The target was methionine aminopeptidase from the Parcubacteria group.

Target sequence: MIHIKTPQEIEKMRESGRVAALILDEVKKAVVPGATTLELNDLAEKLIKKYEVKPAFKGYEGFPAVICTSVNEVVVHGVPNNVPLKEGDILSLDFGVIKDGWYSDMGETVLVGNEVSHEARRLVRVTKKALKLGIKKARPGNTTGDIGNTIERYVKSEGFEVVKELVGHGVGRELHEDPSVPNFGNRRSGDELKEGMVIAIEPMVIAVPMSGFGRQAGQAEIKLHKDNFGYASSHKYPTAYFEHTVVITKNGADILTM

Starting minibinder sequence: MLDELEDEIFEVEREFRDRGDHKHLKRRIRKIVDRLFRLARRLIENNGNSKDARKYFRRIQKLFRRLRKLRFRLKRAEEEE

A model of the two together, with the target as the first chain:
Amino acid sequence: MIHIKTPQEIEKMRESGRVAALILDEVKKAVVPGATTLELNDLAEKLIKKYEVKPAFKGYEGFPAVICTSVNEVVVHGVPNNVPLKEGDILSLDFGVIKDGWYSDMGETVLVGNEVSHEARRLVRVTKKALKLGIKKARPGNTTGDIGNTIERYVKSEGFEVVKELVGHGVGRELHEDPSVPNFGNRRSGDELKEGMVIAIEPMVIAVPMSGFGRQAGQAEIKLHKDNFGYASSHKYPTAYFEHTVVITKNGADILTM
Amino acid sequence: MLDELEDEIFEVEREFRDRGDHKHLKRRIRKIVDRLFRLARRLIENNGNSKDARKYFRRIQKLFRRLRKLRFRLKRAEEEE
């Protein structure tokens, strides 16, 4: 069942999303070479207490931390650890809070340091734009397939691939609600988008090689990471991730996680 | 084939409750996860975004979540030994 939120519920979710964005902005400032992702998690924990909210991720399906920290080939759900971040690393942060019983979910990819390859910068830029284009398709009368189609076509046009096995989702009283929001698809397929629906759109992109043997099946395969929670490129290609929670409005969508 | 993977997950959950070799269960779960990803990719490539494909993705997401919970519970049980 796809839940339609009332205006009052949407405003509560906007407040949850605002806090998630404020906290993530502070955590991003701490992303420097030599910092550990466990230190980023400790900062997120302090900020959760400061804003008097609850973590959305700790304990959810067994996740052991308040923030997901996914480095390089790890796409999503990476567990914070004591390994120092290095110049040129690509760090994806996935974060959410619960405020007054309402969830928020957002994510951003951060480049560590100043000596970052051109391809890493392009991967992050493409993934961020893919999210923006997906949000532009999030309007009444469109479908989840319209969102996924736009994301996939743009990402492929830039020479990258989307992760298809993991999807965006509805958000509300639970972290994961209906509908599923794939990062691929045919136009007009999937669930119809209606005013008051709240969804997380979250493109996950793998920087597959542009040339050599051409495109092969399996280049965008993912597998369980050694930390038992994260999912990583099977070929250890770089990855990037962006996510917003949005509400479908009369004429489009509003980002709640800003 | 998704039904078969779901049945295997159910069997692993039952064996975990009934106690057994946790290392064997851990290895079995990793193989199921790998098979689920390969199956998901093949089904995506063959079926696109049909109505059946959406139902399939919902089931796949539920199975990933069940496996994630099981892996966490198994890790905690190992630590208590």

All structures and binding outcomes here were computed predictions, with no experimental measurements behind them.

The first candidate changed binder arginine 30 to leucine and was predicted to bind worse than the starting design. The substitution removed a positive charge from the second helix, but neither design had a reliable placement on the target, so no contact could explain the decline.

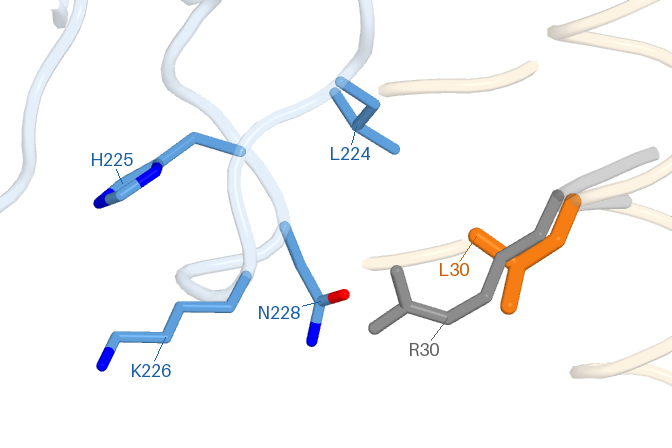
Binder arginine 30 to leucine near target Leu224 and Asn228, with the old side chain gray, the new one orange and target residues blue. The close-ups each come from a single predicted structure, whose polar contacts are dashed; the discussion ignores those that don't recur across predictions.

Changing arginine 41 to asparagine, arginine 68 to glutamine and lysine 69 to glutamate also gave worse predicted binding. Together these made the second and third helices less positive. The binding position remained uncertain, and no single substitution could be blamed.

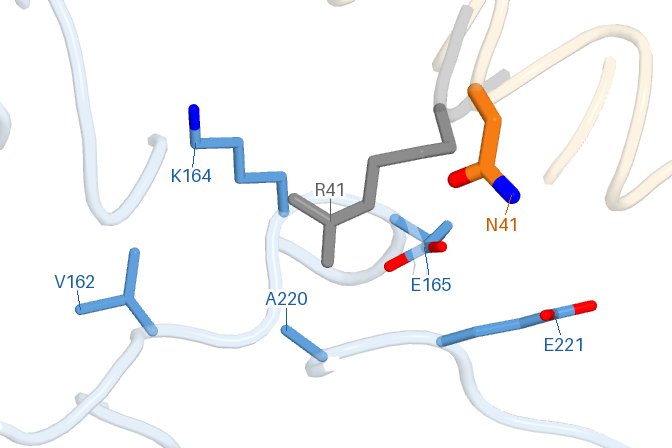
Binder arginine 41 to asparagine near target Lys164, Glu165 and Ala220.

With asparagine 49 to methionine in a loop and glutamine 61 to leucine in the third helix, the candidate was predicted to bind about as well as the start. Both replaced polar amides with hydrophobic side chains, but no dependable interface emerged.

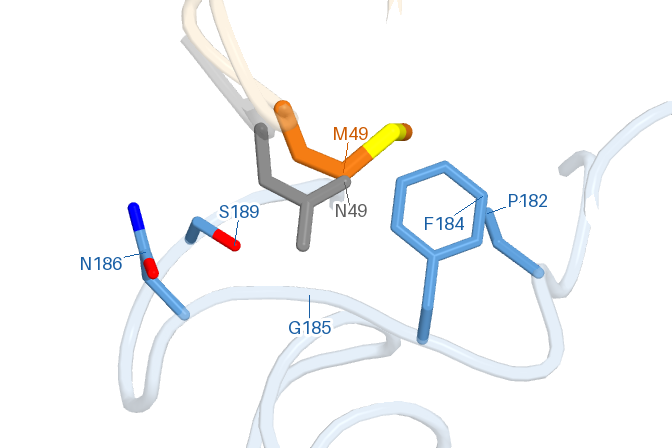
Binder asparagine 49 to methionine near target Phe184, Gly185 and Asn186.

Arginine 30 to lysine left predicted binding essentially unchanged. The placement was still unresolved, although the contrast with leucine suggested that a positive charge was useful here.

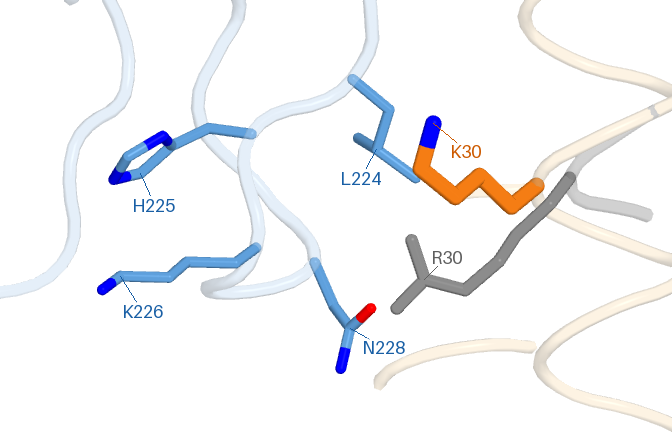
Binder arginine 30 to lysine near target Leu224, His225 and Asn228.

Arginine 65 to lysine, in the third helix, likewise made little predicted difference. The lysine kept the charge and only grazed target Glu61. The starting sequence remained the best design so far.

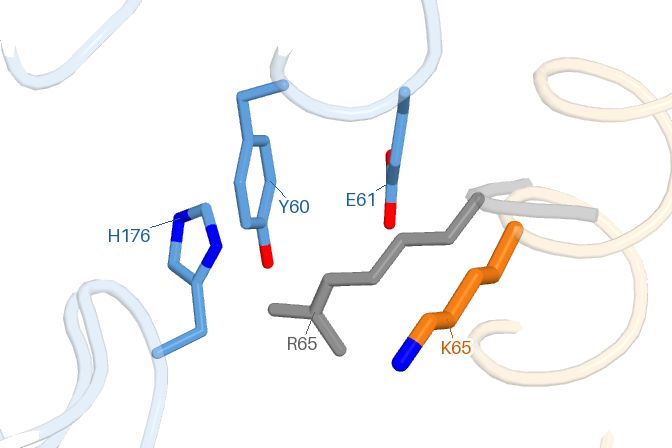
Binder arginine 65 to lysine near target Tyr60, Glu61 and His176.

The candidate carrying phenylalanine 72 to alanine was predicted to bind better. Where the starting design had no settled position, Ala72 now packed against target Glu61. Removing the bulky ring may have let the third helix approach this target loop. The substitution was carried forward.

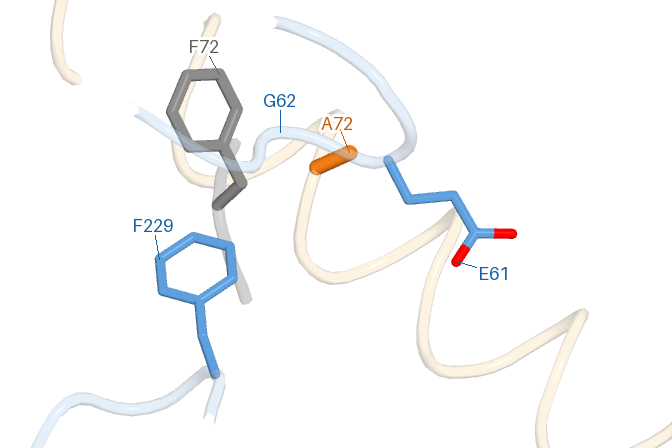
Binder phenylalanine 72 to alanine near target Glu61, Gly62 and Phe229.

Phenylalanine 37 to leucine, arginine 54 to tryptophan and arginine 65 to tyrosine together produced a candidate predicted to bind better again. In the second helix, Leu37 kept the phenylalanine's packing against target Glu165, Ile222, Lys223 and Tyr231 but lost Leu166. In the third, Arg54 had only brushed target Ser189 and Gly190, whereas Trp54 rested on Ser180, Pro182 and Gly190. Tyr65 packed against target Glu61, where the arginine had lacked a consistent partner.

Binder Arg58 also gained a salt bridge to target Asp191, while binder Arg38 lost its packing on target Glu221. Broad aromatic faces plausibly suited these loops, though individual contributions were not separated. All three substitutions were retained.

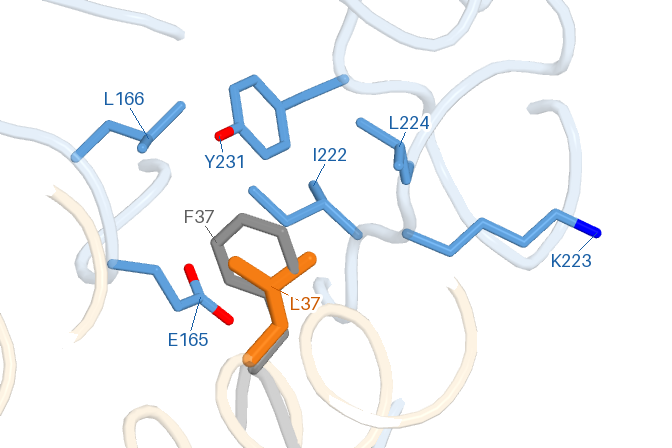
Binder phenylalanine 37 to leucine near target Glu165, Ile222, Lys223 and Tyr231.

After arginine 58 to glutamine, predicted binding was about the same as for the best design so far. The salt bridge to target Asp191 disappeared with nothing replacing it, suggesting that it contributed little. Arg58 was kept.

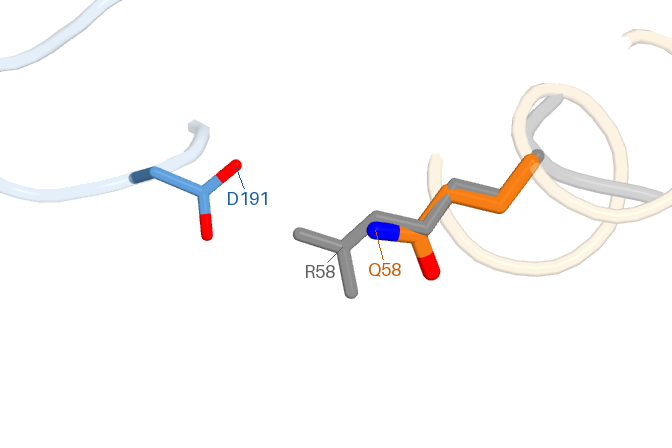
Binder arginine 58 to glutamine near target Asp191.

Phenylalanine 57 to lysine was predicted to bind worse. The ring had projected from the third helix onto target Val167, Pro182 and Phe184, whereas the lysine only skimmed Phe184. Binder Gln61 lost its hydrogen bond to the target Glu165 backbone, and binder Arg58 switched its salt bridge from target Asp191 to Asp178. A flexible, charged side chain was probably a poor match for this hydrophobic patch.

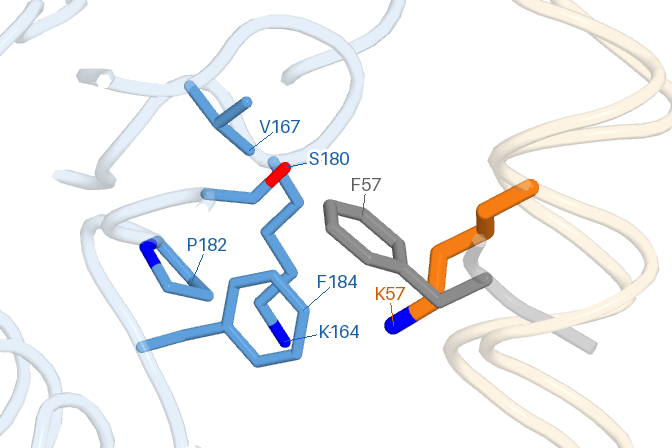
Binder phenylalanine 57 to lysine near target Val167, Pro182 and Phe184.

A candidate combining arginine 30 to glutamate, leucine 37 to asparagine and glutamate 45 to tyrosine was predicted to bind far worse, and could no longer be placed reliably. Arg30 had packed on target Leu224 and hydrogen-bonded to Asn228 and the His225 backbone. Leu37 had lain against target Ile222 and Tyr231, among others, while Glu45 had scarcely reached target Lys164. The charge reversal and the loss of hydrophobic packing were both plausible causes.

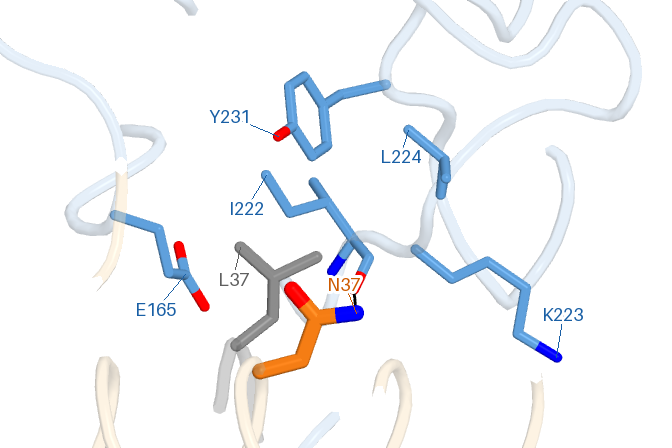
Binder leucine 37 to asparagine near target Glu165, Ile222 and Tyr231.

Arginine 41 to methionine, arginine 68 to tyrosine and lysine 75 to arginine left predicted binding about level. Met41 packed only on target Glu165, giving up a salt bridge to it and hydrogen bonds to the Val162 and Ala220 backbones, but also ending a like-charge approach to Lys164. Tyr68 traded the salt bridge with target Glu61 for packing that extended to Phe63 and Phe229. Arg75 lay against target Pro64 and Phe229, where lysine had made only glancing contacts. Gains and losses may have cancelled, and none of these substitutions was kept.

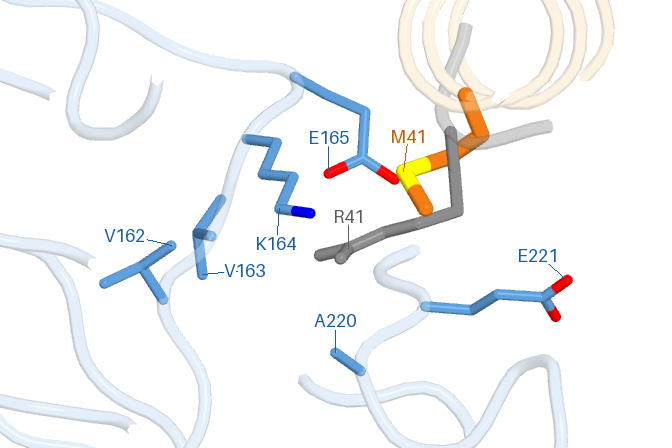
Binder arginine 41 to methionine near target Val162, Lys164, Glu165 and Ala220.

The candidate with lysine 26 to glutamine and arginine 68 to histidine was predicted to bind far better. Lys26, in the second helix, had no regular partner, and Gln26 only brushed target Asn228. His68 gave up the arginine's contacts with target Glu61, packed against Gly62, Phe63 and Phe229, and hydrogen-bonded to the Phe63 backbone.

Binder Ala40, Phe64 and Lys69 gained packing on target Glu165, Leu166 and Glu61, respectively, while binder Arg41 lost its hydrogen bond to target Val162. A compact ring able to both pack and hydrogen-bond may have suited the site, although histidine was not tested alone. This became the best design so far.

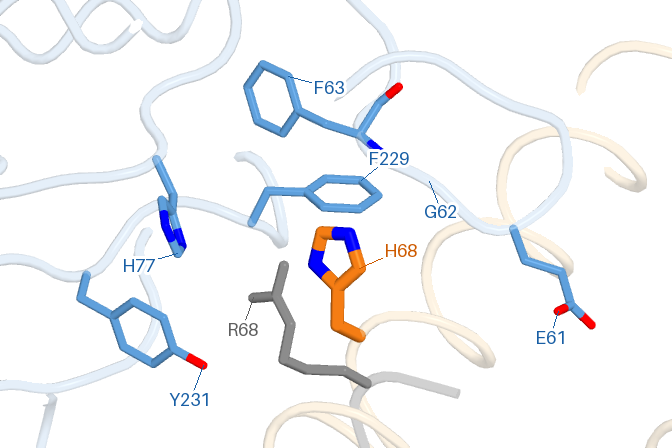
Binder arginine 68 to histidine near target Glu61, Gly62, Phe63 and Phe229.

Leucine 36 to asparagine, paired with arginine 58 to glutamine, gave far worse predicted binding. Neither residue at position 36 steadily touched the target, and position 58 stayed marginal near target Asp191. Despite some new contacts elsewhere, binder Ala40 and Phe64 lost their packing and His68 its hydrogen bond. Because Gln58 had been tolerated earlier, a possible explanation was that asparagine, which is polar and poorly suited to helices, disturbed the binder's own fold.

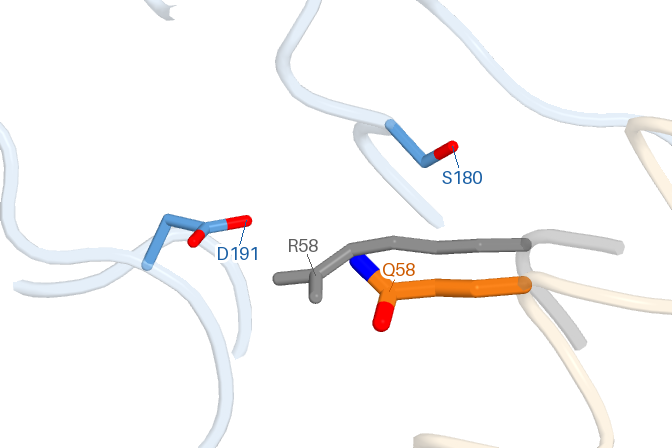
Binder arginine 58 to glutamine near target Ser180 and Asp191.

Arginine 41 to asparagine together with arginine 71 to alanine was also predicted to bind far worse. Asn41 hydrogen-bonded to target Glu165 but lost the salt bridge and the contacts with Ala220. Arg71, in the third helix, had packed on target Leu224 and Phe229 and hydrogen-bonded to the Asn228 backbone, whereas Ala71 met target Glu61 in a shifted complex. Binder Arg30 and Asp34 also lost contacts with the target strand containing Lys223 and Leu224.

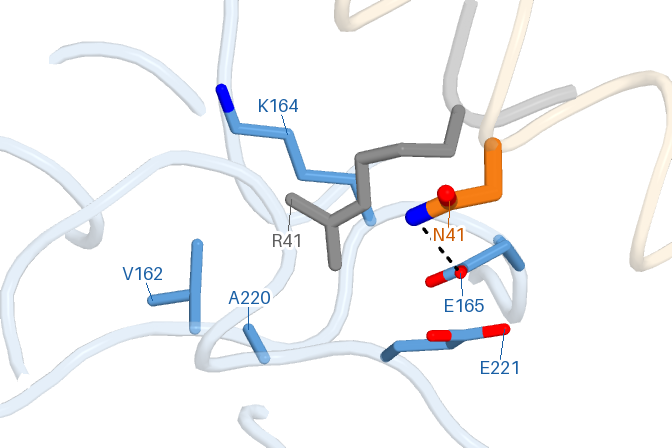
Binder arginine 41 to asparagine near target Lys164, Glu165 and Ala220.

Arginine 71 to alanine alone gave far worse predicted binding as well, so the substitution at position 41 was not needed for a large decline. Ala71 made no persistent target contact. Binder His68 exchanged its hydrogen bond to target Phe63 for one to Tyr231, and binder Asp34 and Phe64 lost packing. The arginine's long stem and hydrogen-bonding tip probably held this part of the interface in position.

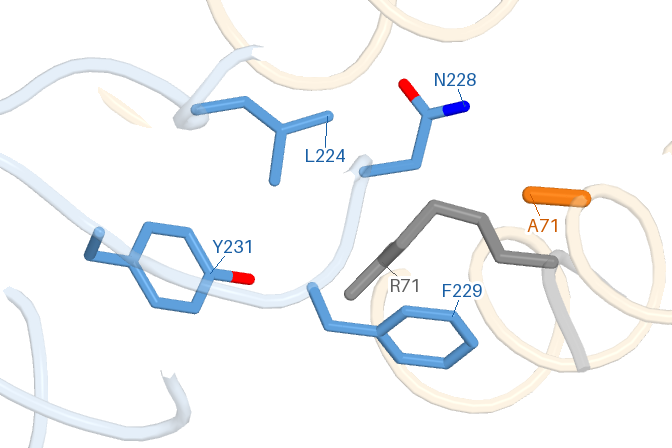
Binder arginine 71 to alanine near target Leu224, Asn228 and Phe229.

The best design overall therefore carried lysine 26 to glutamine, phenylalanine 37 to leucine, arginine 54 to tryptophan, arginine 65 to tyrosine, arginine 68 to histidine and phenylalanine 72 to alanine. It was predicted to bind far better than the start, through a confidently modelled interface.

Final sequence: MLDELEDEIFEVEREFRDRGDHKHLQRRIRKIVDRLLRLARRLIENNGNSKDAWKYFRRIQKLFYRLHKLRARLKRAEEEE

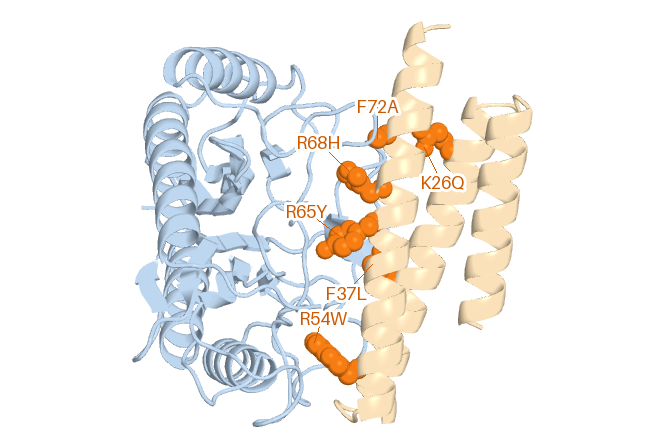
The final complex, with the target pale blue, the binder pale orange and side chains that differ from the start as orange spheres.

The predictions favored a binder whose second and third helices combined close packing with hydrogen bonds to the target backbone. Single substitutions supported a long arginine at binder position 71 against target Leu224, Asn228 and Phe229, a hydrophobic ring at 57 against target Val167 and Phe184, and a small residue at 72 beside target Glu61 and Gly62. More tentatively, they supported a positive charge at 30.

Grouped substitutions favored histidine at binder position 68 against target Phe63 and Phe229, leucine at 37 against target Ile222 and Tyr231, tryptophan at 54 over target Pro182, and tyrosine at 65, which finally lay against target His176. Binder Arg41 paired with target Glu165, although neither that salt bridge nor the one from Arg58 appeared essential. The predictions argued against truncating Arg71, placing a charge at 57 or restoring bulk at 72 and, less certainly, against removing the positive charge at 30 or making Leu36 or Leu37 polar.